# Shaping a nanobody against YabP

The target is sporulation protein YabP from Eubacterium.

Target sequence: MENTNHSITIDNREKFNASGIIDILSFDEETIVAQTNNGILIIRGSNLHISSLNLDKGILTADGNISGINYDNESTSKGGLLGRLFR

Starting nanobody, numbered sequentially along the chain: EVQLVESGGGVVQPGGSLRLSCVASRILFSNSVMAWYRQTPGNQRDWLATIIGPTLTFYADSVKGRFTVSRDNAKNTVYLQMNSLRPEDTALYYCRDNGSGYWGQGTLVTVSS

This is the structural model for those sequences.
Amino acid sequence: MENTNHSITIDNREKFNASGIIDILSFDEETIVAQTNNGILIIRGSNLHISSLNLDKGILTADGNISGINYDNESTSKGGLLGRLFR
Amino acid sequence: EVQLVESGGGVVQPGGSLRLSCVASRILFSNSVMAWYRQTPGNQRDWLATIIGPTLTFYADSVKGRFTVSRDNAKNTVYLQMNSLRPEDTALYYCRDNGSGYWGQGTLVTVSS
């Protein structure tokens, strides 16, 4: 069983690098939602773009204008946060 | 609820090509996140490729340069073009709508001489 700690760095509110990423659940230019091994990561901003993604290594890099970072508890059901956001 | 149906699997010789299709029961939004995975018996599903929106694609290192994911939103379909197939590509292939978390039933690809 592989253990990859989730971490995040934000450079100048313009570039975001993260580890421990399990998958990308949703993306647009204002919001990135990712499943991590320690909760659901929500990145808010404007002009957001994913510049690299490697889910074998659990790595996500994005850029744009970052205005917020939030975590939500991962639901054990399919009706969790993502279900409510896309209802 | 989104239902996904994969097709296009079959038996092919090493070096061959196949194109898989994944048809959704509802209209796919142009900005949706769709992905392909594969699974061999007794193992977890392996990530292969992700397509975000119309053209943004990312691939696992093991398939980069051989597989290409694309989408046709008018047909509610995501494709996986697989070239230069190898015996280790033998697996059950699944598509996923990452936003909803739903999976298809899978389509079997066998690469053997």

Nothing here is measured in a lab: every structure and every effect on binding is a computed prediction.

## CDR2 and the target's hydrophobic side chains

Are I to L at position 52 and F to W at position 58 of the binder helpful or harmful? Very harmful, by prediction. In the starting design, our first template, I52 rests against target F27, and F58 against target I50, S52 and L53. The variant cannot be placed reliably on the target. Both new side chains are still hydrophobic, so shape may matter as much as oiliness.

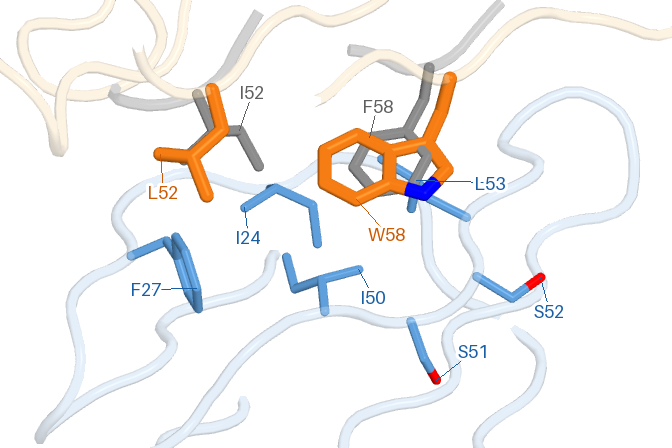
I to L at position 52 and F to W at position 58 near target F27, I50 and L53, with old side chains gray, new ones orange and target residues blue. Dashes in these pictures mark polar contacts in a single prediction; the description keeps to bonds found in a majority of the models.

Do F to V at position 58 and G to E at position 99 compromise binding? Yes, predicted binding is severely compromised, and no dependable pose emerges. Valine probably cannot cover the patch that the binder's F58 ring covers. Glutamate also adds bulk and charge where G99 grazes target L25 and L82, so either change could be responsible.

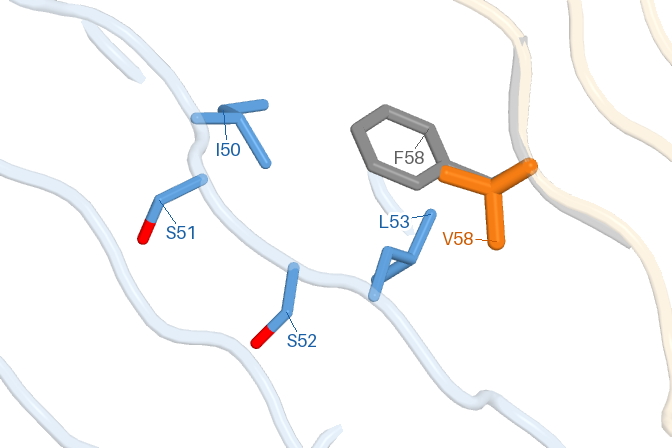
F to V at position 58, overlaid on the template's pose beside target I50, S52 and L53.

## The loops around target residues 23 to 28

Is S to R at position 30, with N to A at position 98, a gain, a loss or neutral? A predicted gain, and this variant becomes the template. Binder N98 hydrogen-bonds to target D23 and the backbone of I24, whereas A98 only brushes these and L25. Position 30 has no lasting contact before or after. The contacts do not explain this gain.

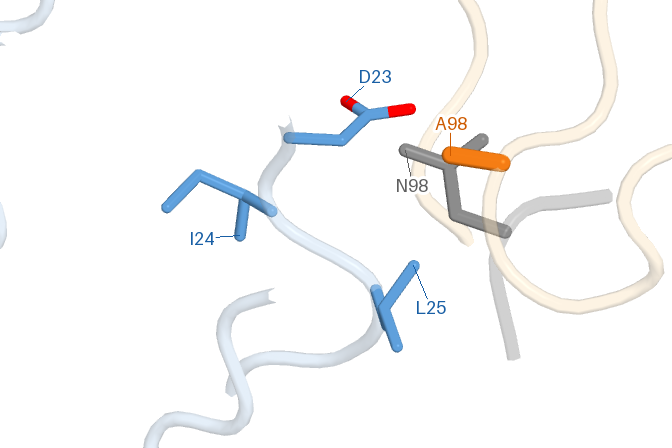
N to A at position 98 beside target D23, I24 and L25.

Where does T to L at position 50, with F to L at position 58, stand against the template? Far behind in predicted binding. Binder T50 and F58 both lean on target L53, and the variant's placement is uncertain. One side chain grows while the other loses its ring, which may spoil their shared fit.

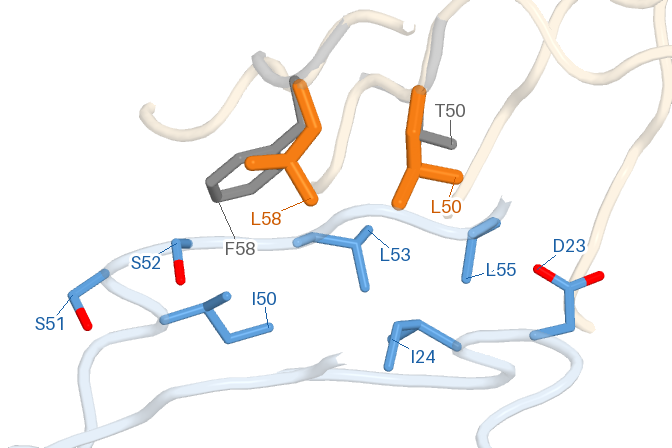
T to L at position 50 and F to L at position 58, overlaid on the template's pose near target I50, L53 and L55.

Would you expect V to A at position 33 and T to V at position 50 to help? No, they should greatly hinder engagement. Binder V33 lies against target I24, L25 and S26, and alanine offers less surface to them. Valine keeps roughly the shape of T50 but lacks its hydroxyl. With no trustworthy pose, both explanations remain guesses.

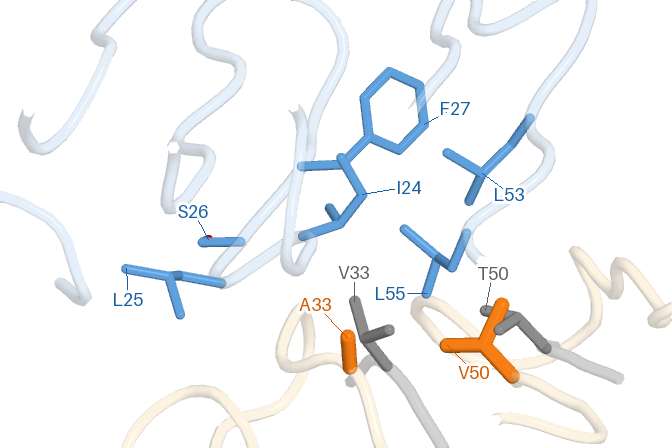
V to A at position 33 and T to V at position 50 near target I24, L25, S26 and L53.

What verdict would you give L to M at position 56 with A to I at position 98? Strongly unfavourable: modelled binding drops, with no settled pose. In the template, L56 skims target F27 and I50, while A98 skims D23, I24 and L25. Light contact need not mean spare room, and branched isoleucine may crowd that strand.

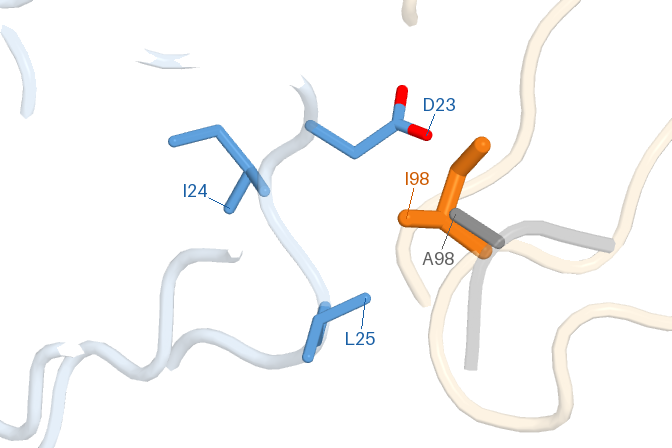
A to I at position 98 beside target D23, I24 and L25.

Do R to D at position 30 and N to D at position 31 help or harm the complex? They harm it greatly in the prediction, leaving its geometry unresolved. Binder R30 has no stable partner, and N31 only just reaches target F27 and D28. Two new negative charges near that target aspartate could be repelled.

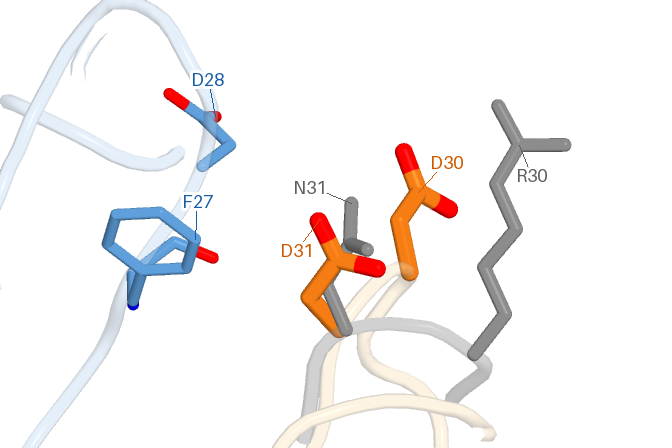
R to D at position 30 and N to D at position 31, overlaid on the template's pose near target F27 and D28.

Is binding compromised by V to L at position 33 and L to Y at position 56? Yes, the computed loss is large. Binder V33 already fits against target residues 24 to 26, and L56 sits at the edge of target F27 and I50. Larger replacements may not fit, though there is no reliable pose to confirm it.

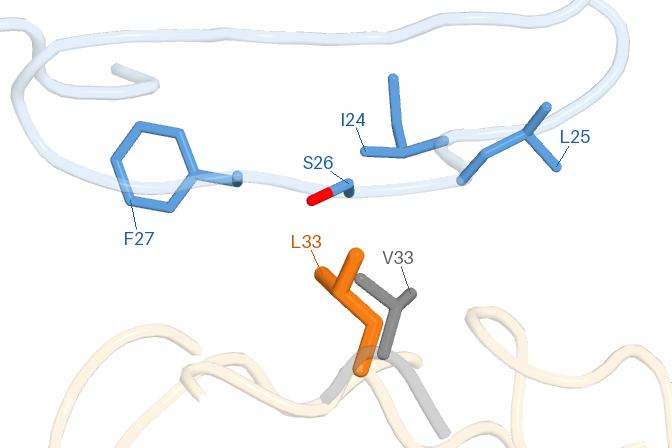
V to L at position 33 beside target I24, L25, S26 and F27.

## The side chains facing target L53 and I24

Would you call T to S at position 50, with F to Y at position 58, a gain, a loss or neutral? A large predicted loss, with no convincing placement. Binder T50 gives up a methyl group and F58 acquires a hydroxyl. Both originally press on target L53, which may prefer the less polar pair.

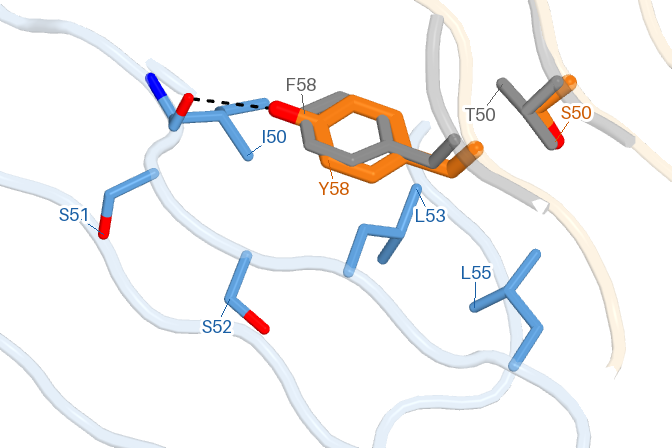
T to S at position 50 and F to Y at position 58 near target I50, S52 and L53.

Where do V to P at position 33 and T to S at position 50 leave the binder? Far behind the template, as modelled. P33 keeps target I24 and L25 but loses S26, and S50 merely grazes target L53 and L55, where T50 sits firmly against L53. Binder I52 picks up target I24, apparently too little to offset the thinner packing.

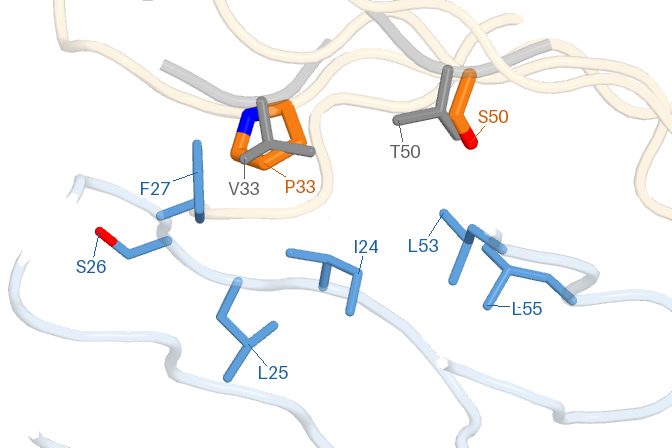
V to P at position 33 and T to S at position 50 near target I24, L25, L53 and L55.

Should V to I at position 33 and G to D at position 99 help engagement? No, they are expected to hinder it badly, and the pose is uncertain. Isoleucine adds bulk where V33 meets target residues 24 to 26. Aspartate replaces a flexible glycine that lightly touches target L25, and a charge may be unwelcome beside that leucine.

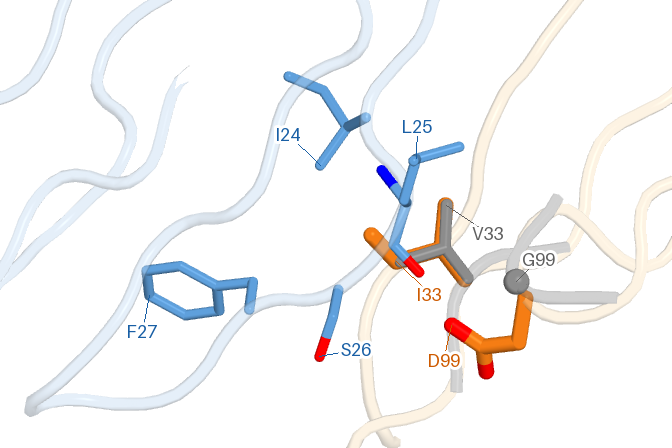
V to I at position 33 and G to D at position 99, overlaid on the template's pose near target I24, L25 and S26.

## CDR3 and target D23

What is your verdict on A to S at position 98 with S to L at position 100? Favourable: predicted binding rises, and this becomes the template. Where A98 only brushes the target, S98 hydrogen-bonds to D23, and binder L56 now settles against target F27. Position 100 has no steady contact either way. The small hydroxyl plausibly suits the aspartate, but neither change is tested alone.

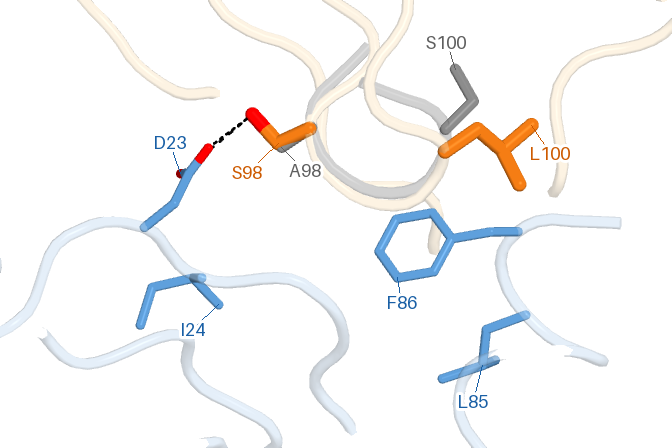
A to S at position 98 and S to L at position 100, with target D23, I24, L85 and F86.

Are R to Y at position 96 and L to E at position 100 helpful or harmful? Harmful, the prediction says. Binder R96 forms a salt bridge with target D23, which Y96 hardly reaches. E100, like the leucine, finds no regular partner. Removing a positive charge while adding a negative one may suit this acidic site poorly.

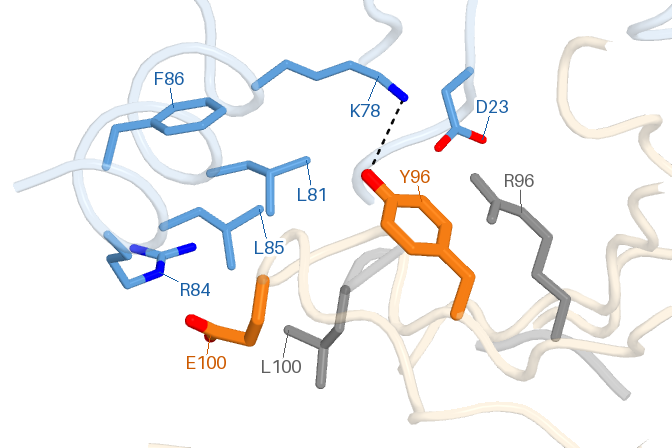
R to Y at position 96 and L to E at position 100, with target D23, K78 and R84.

Do N to Y at position 31 and R to Y at position 96 compromise binding? Yes, modelled binding falls steeply, with no clear pose. The arginine that pairs with target D23 is gone, and a bulky ring replaces N31 at the fringe of target F27 and D28. Crowding there may add to the cost.

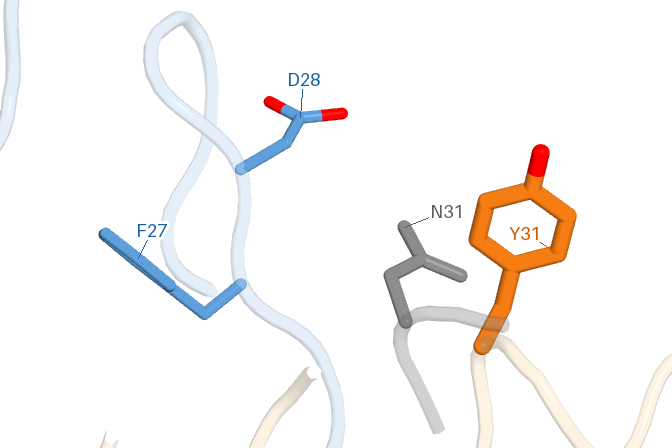
N to Y at position 31, overlaid on the template's pose beside target F27 and D28.

Is R to Y at position 96, with L to K at position 100, a gain, a loss or neutral? About neutral in the prediction, so the template stays. The salt bridge to target D23 again gives way to a faint contact, and K100 has no steady partner. That bridge therefore seems dispensable here. Lysine may compensate by preserving the loop's charge, though no contact shows this.

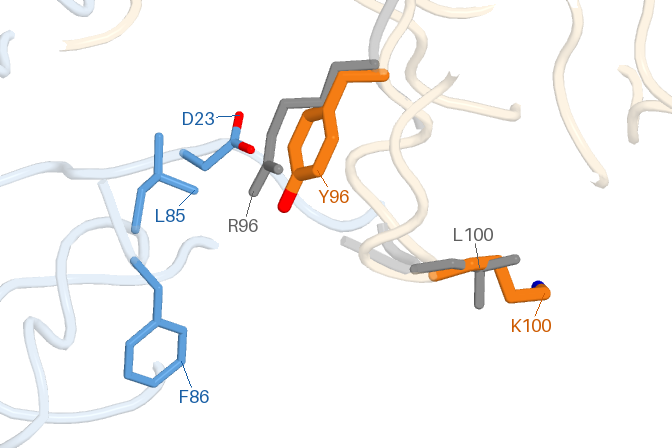
R to Y at position 96 and L to K at position 100, with target D23, L85 and F86.

## Binder positions 56 and 58

Where does L to V at position 56, with R to Y at position 96, stand? Far behind the template in computed binding. L56 rests on target F27, but the shorter valine loses that contact, while Y96 scarcely touches target D23. Weakening two attachment points together may explain the size of the drop.

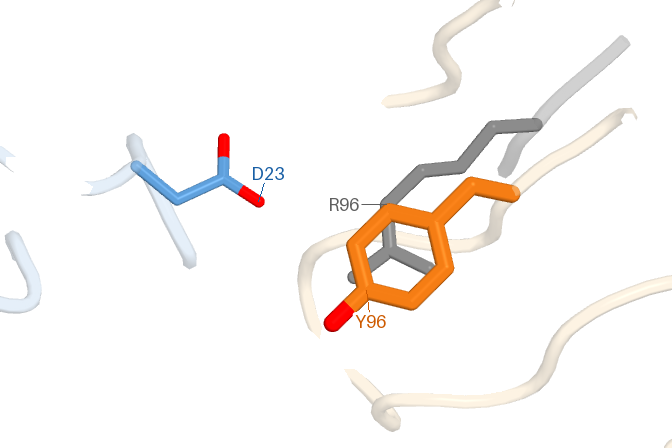
R to Y at position 96 beside target D23.

Would you expect F to Y at position 58 and L to M at position 100 to help? No, they should hinder engagement. Y58 still lies against target I50 and L53 and adds a hydrogen bond to the I50 backbone, but loses phenylalanine's packing with S52. Position 100 still makes no lasting contact. The new bond may not repay the cost of burying a hydroxyl.

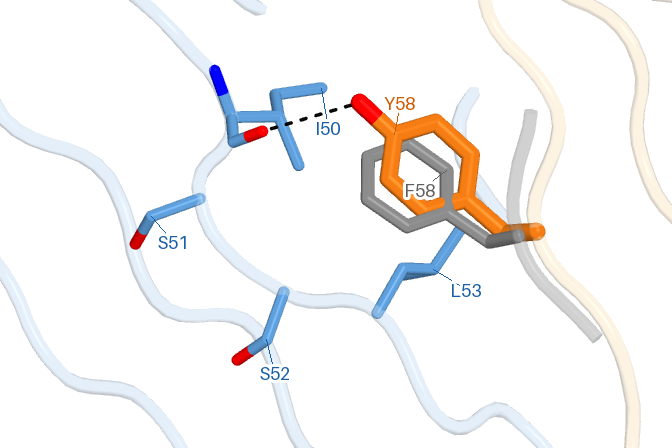
F to Y at position 58 beside target I50, S51, S52 and L53.

## The whole interface

The best design comes from the twelfth trial. Relative to the start, it carries S to R at position 30, N to S at position 98 and S to L at position 100. Its predicted binding is far better than the start's, with moderate confidence in the modelled interface.

Final sequence: EVQLVESGGGVVQPGGSLRLSCVASRILFRNSVMAWYRQTPGNQRDWLATIIGPTLTFYADSVKGRFTVSRDNAKNTVYLQMNSLRPEDTALYYCRDSGLGYWGQGTLVTVSS

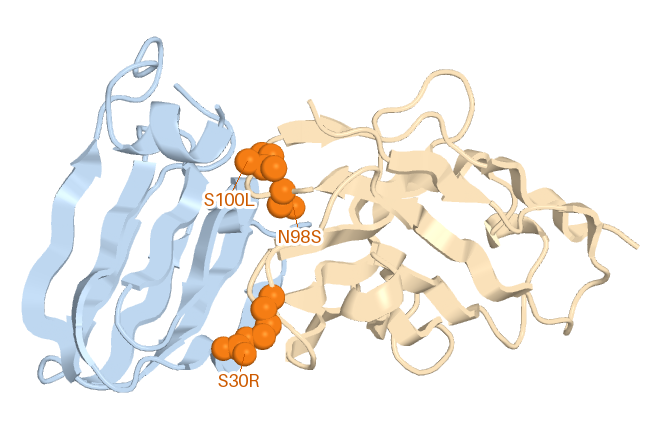
The final complex, with the target pale blue, the binder pale orange and side chains that differ from the start as orange spheres.

So what does YabP want from a binder? The predictions favour closely fitted, mostly hydrophobic packing: binder V33 on target I24, I52 and L56 on target F27, T50 on target L53, and F58 across target I50, S52 and L53. Binder W47, never varied, covers target N54 and L55. Target D23 is met by positive R96 and a small hydrogen-bond donor, S98. Binder R30 and L100 accompany the gains without a clear role.

The predictions argue against resizing valine at 33 or threonine at 50, replacing phenylalanine at 58 or leucine at 56, putting a bulky branched residue at 98, or adding acidic residues to CDR1 or CDR3. Since every trial pairs two changes, these are patterns across variants rather than proven effects of single residues.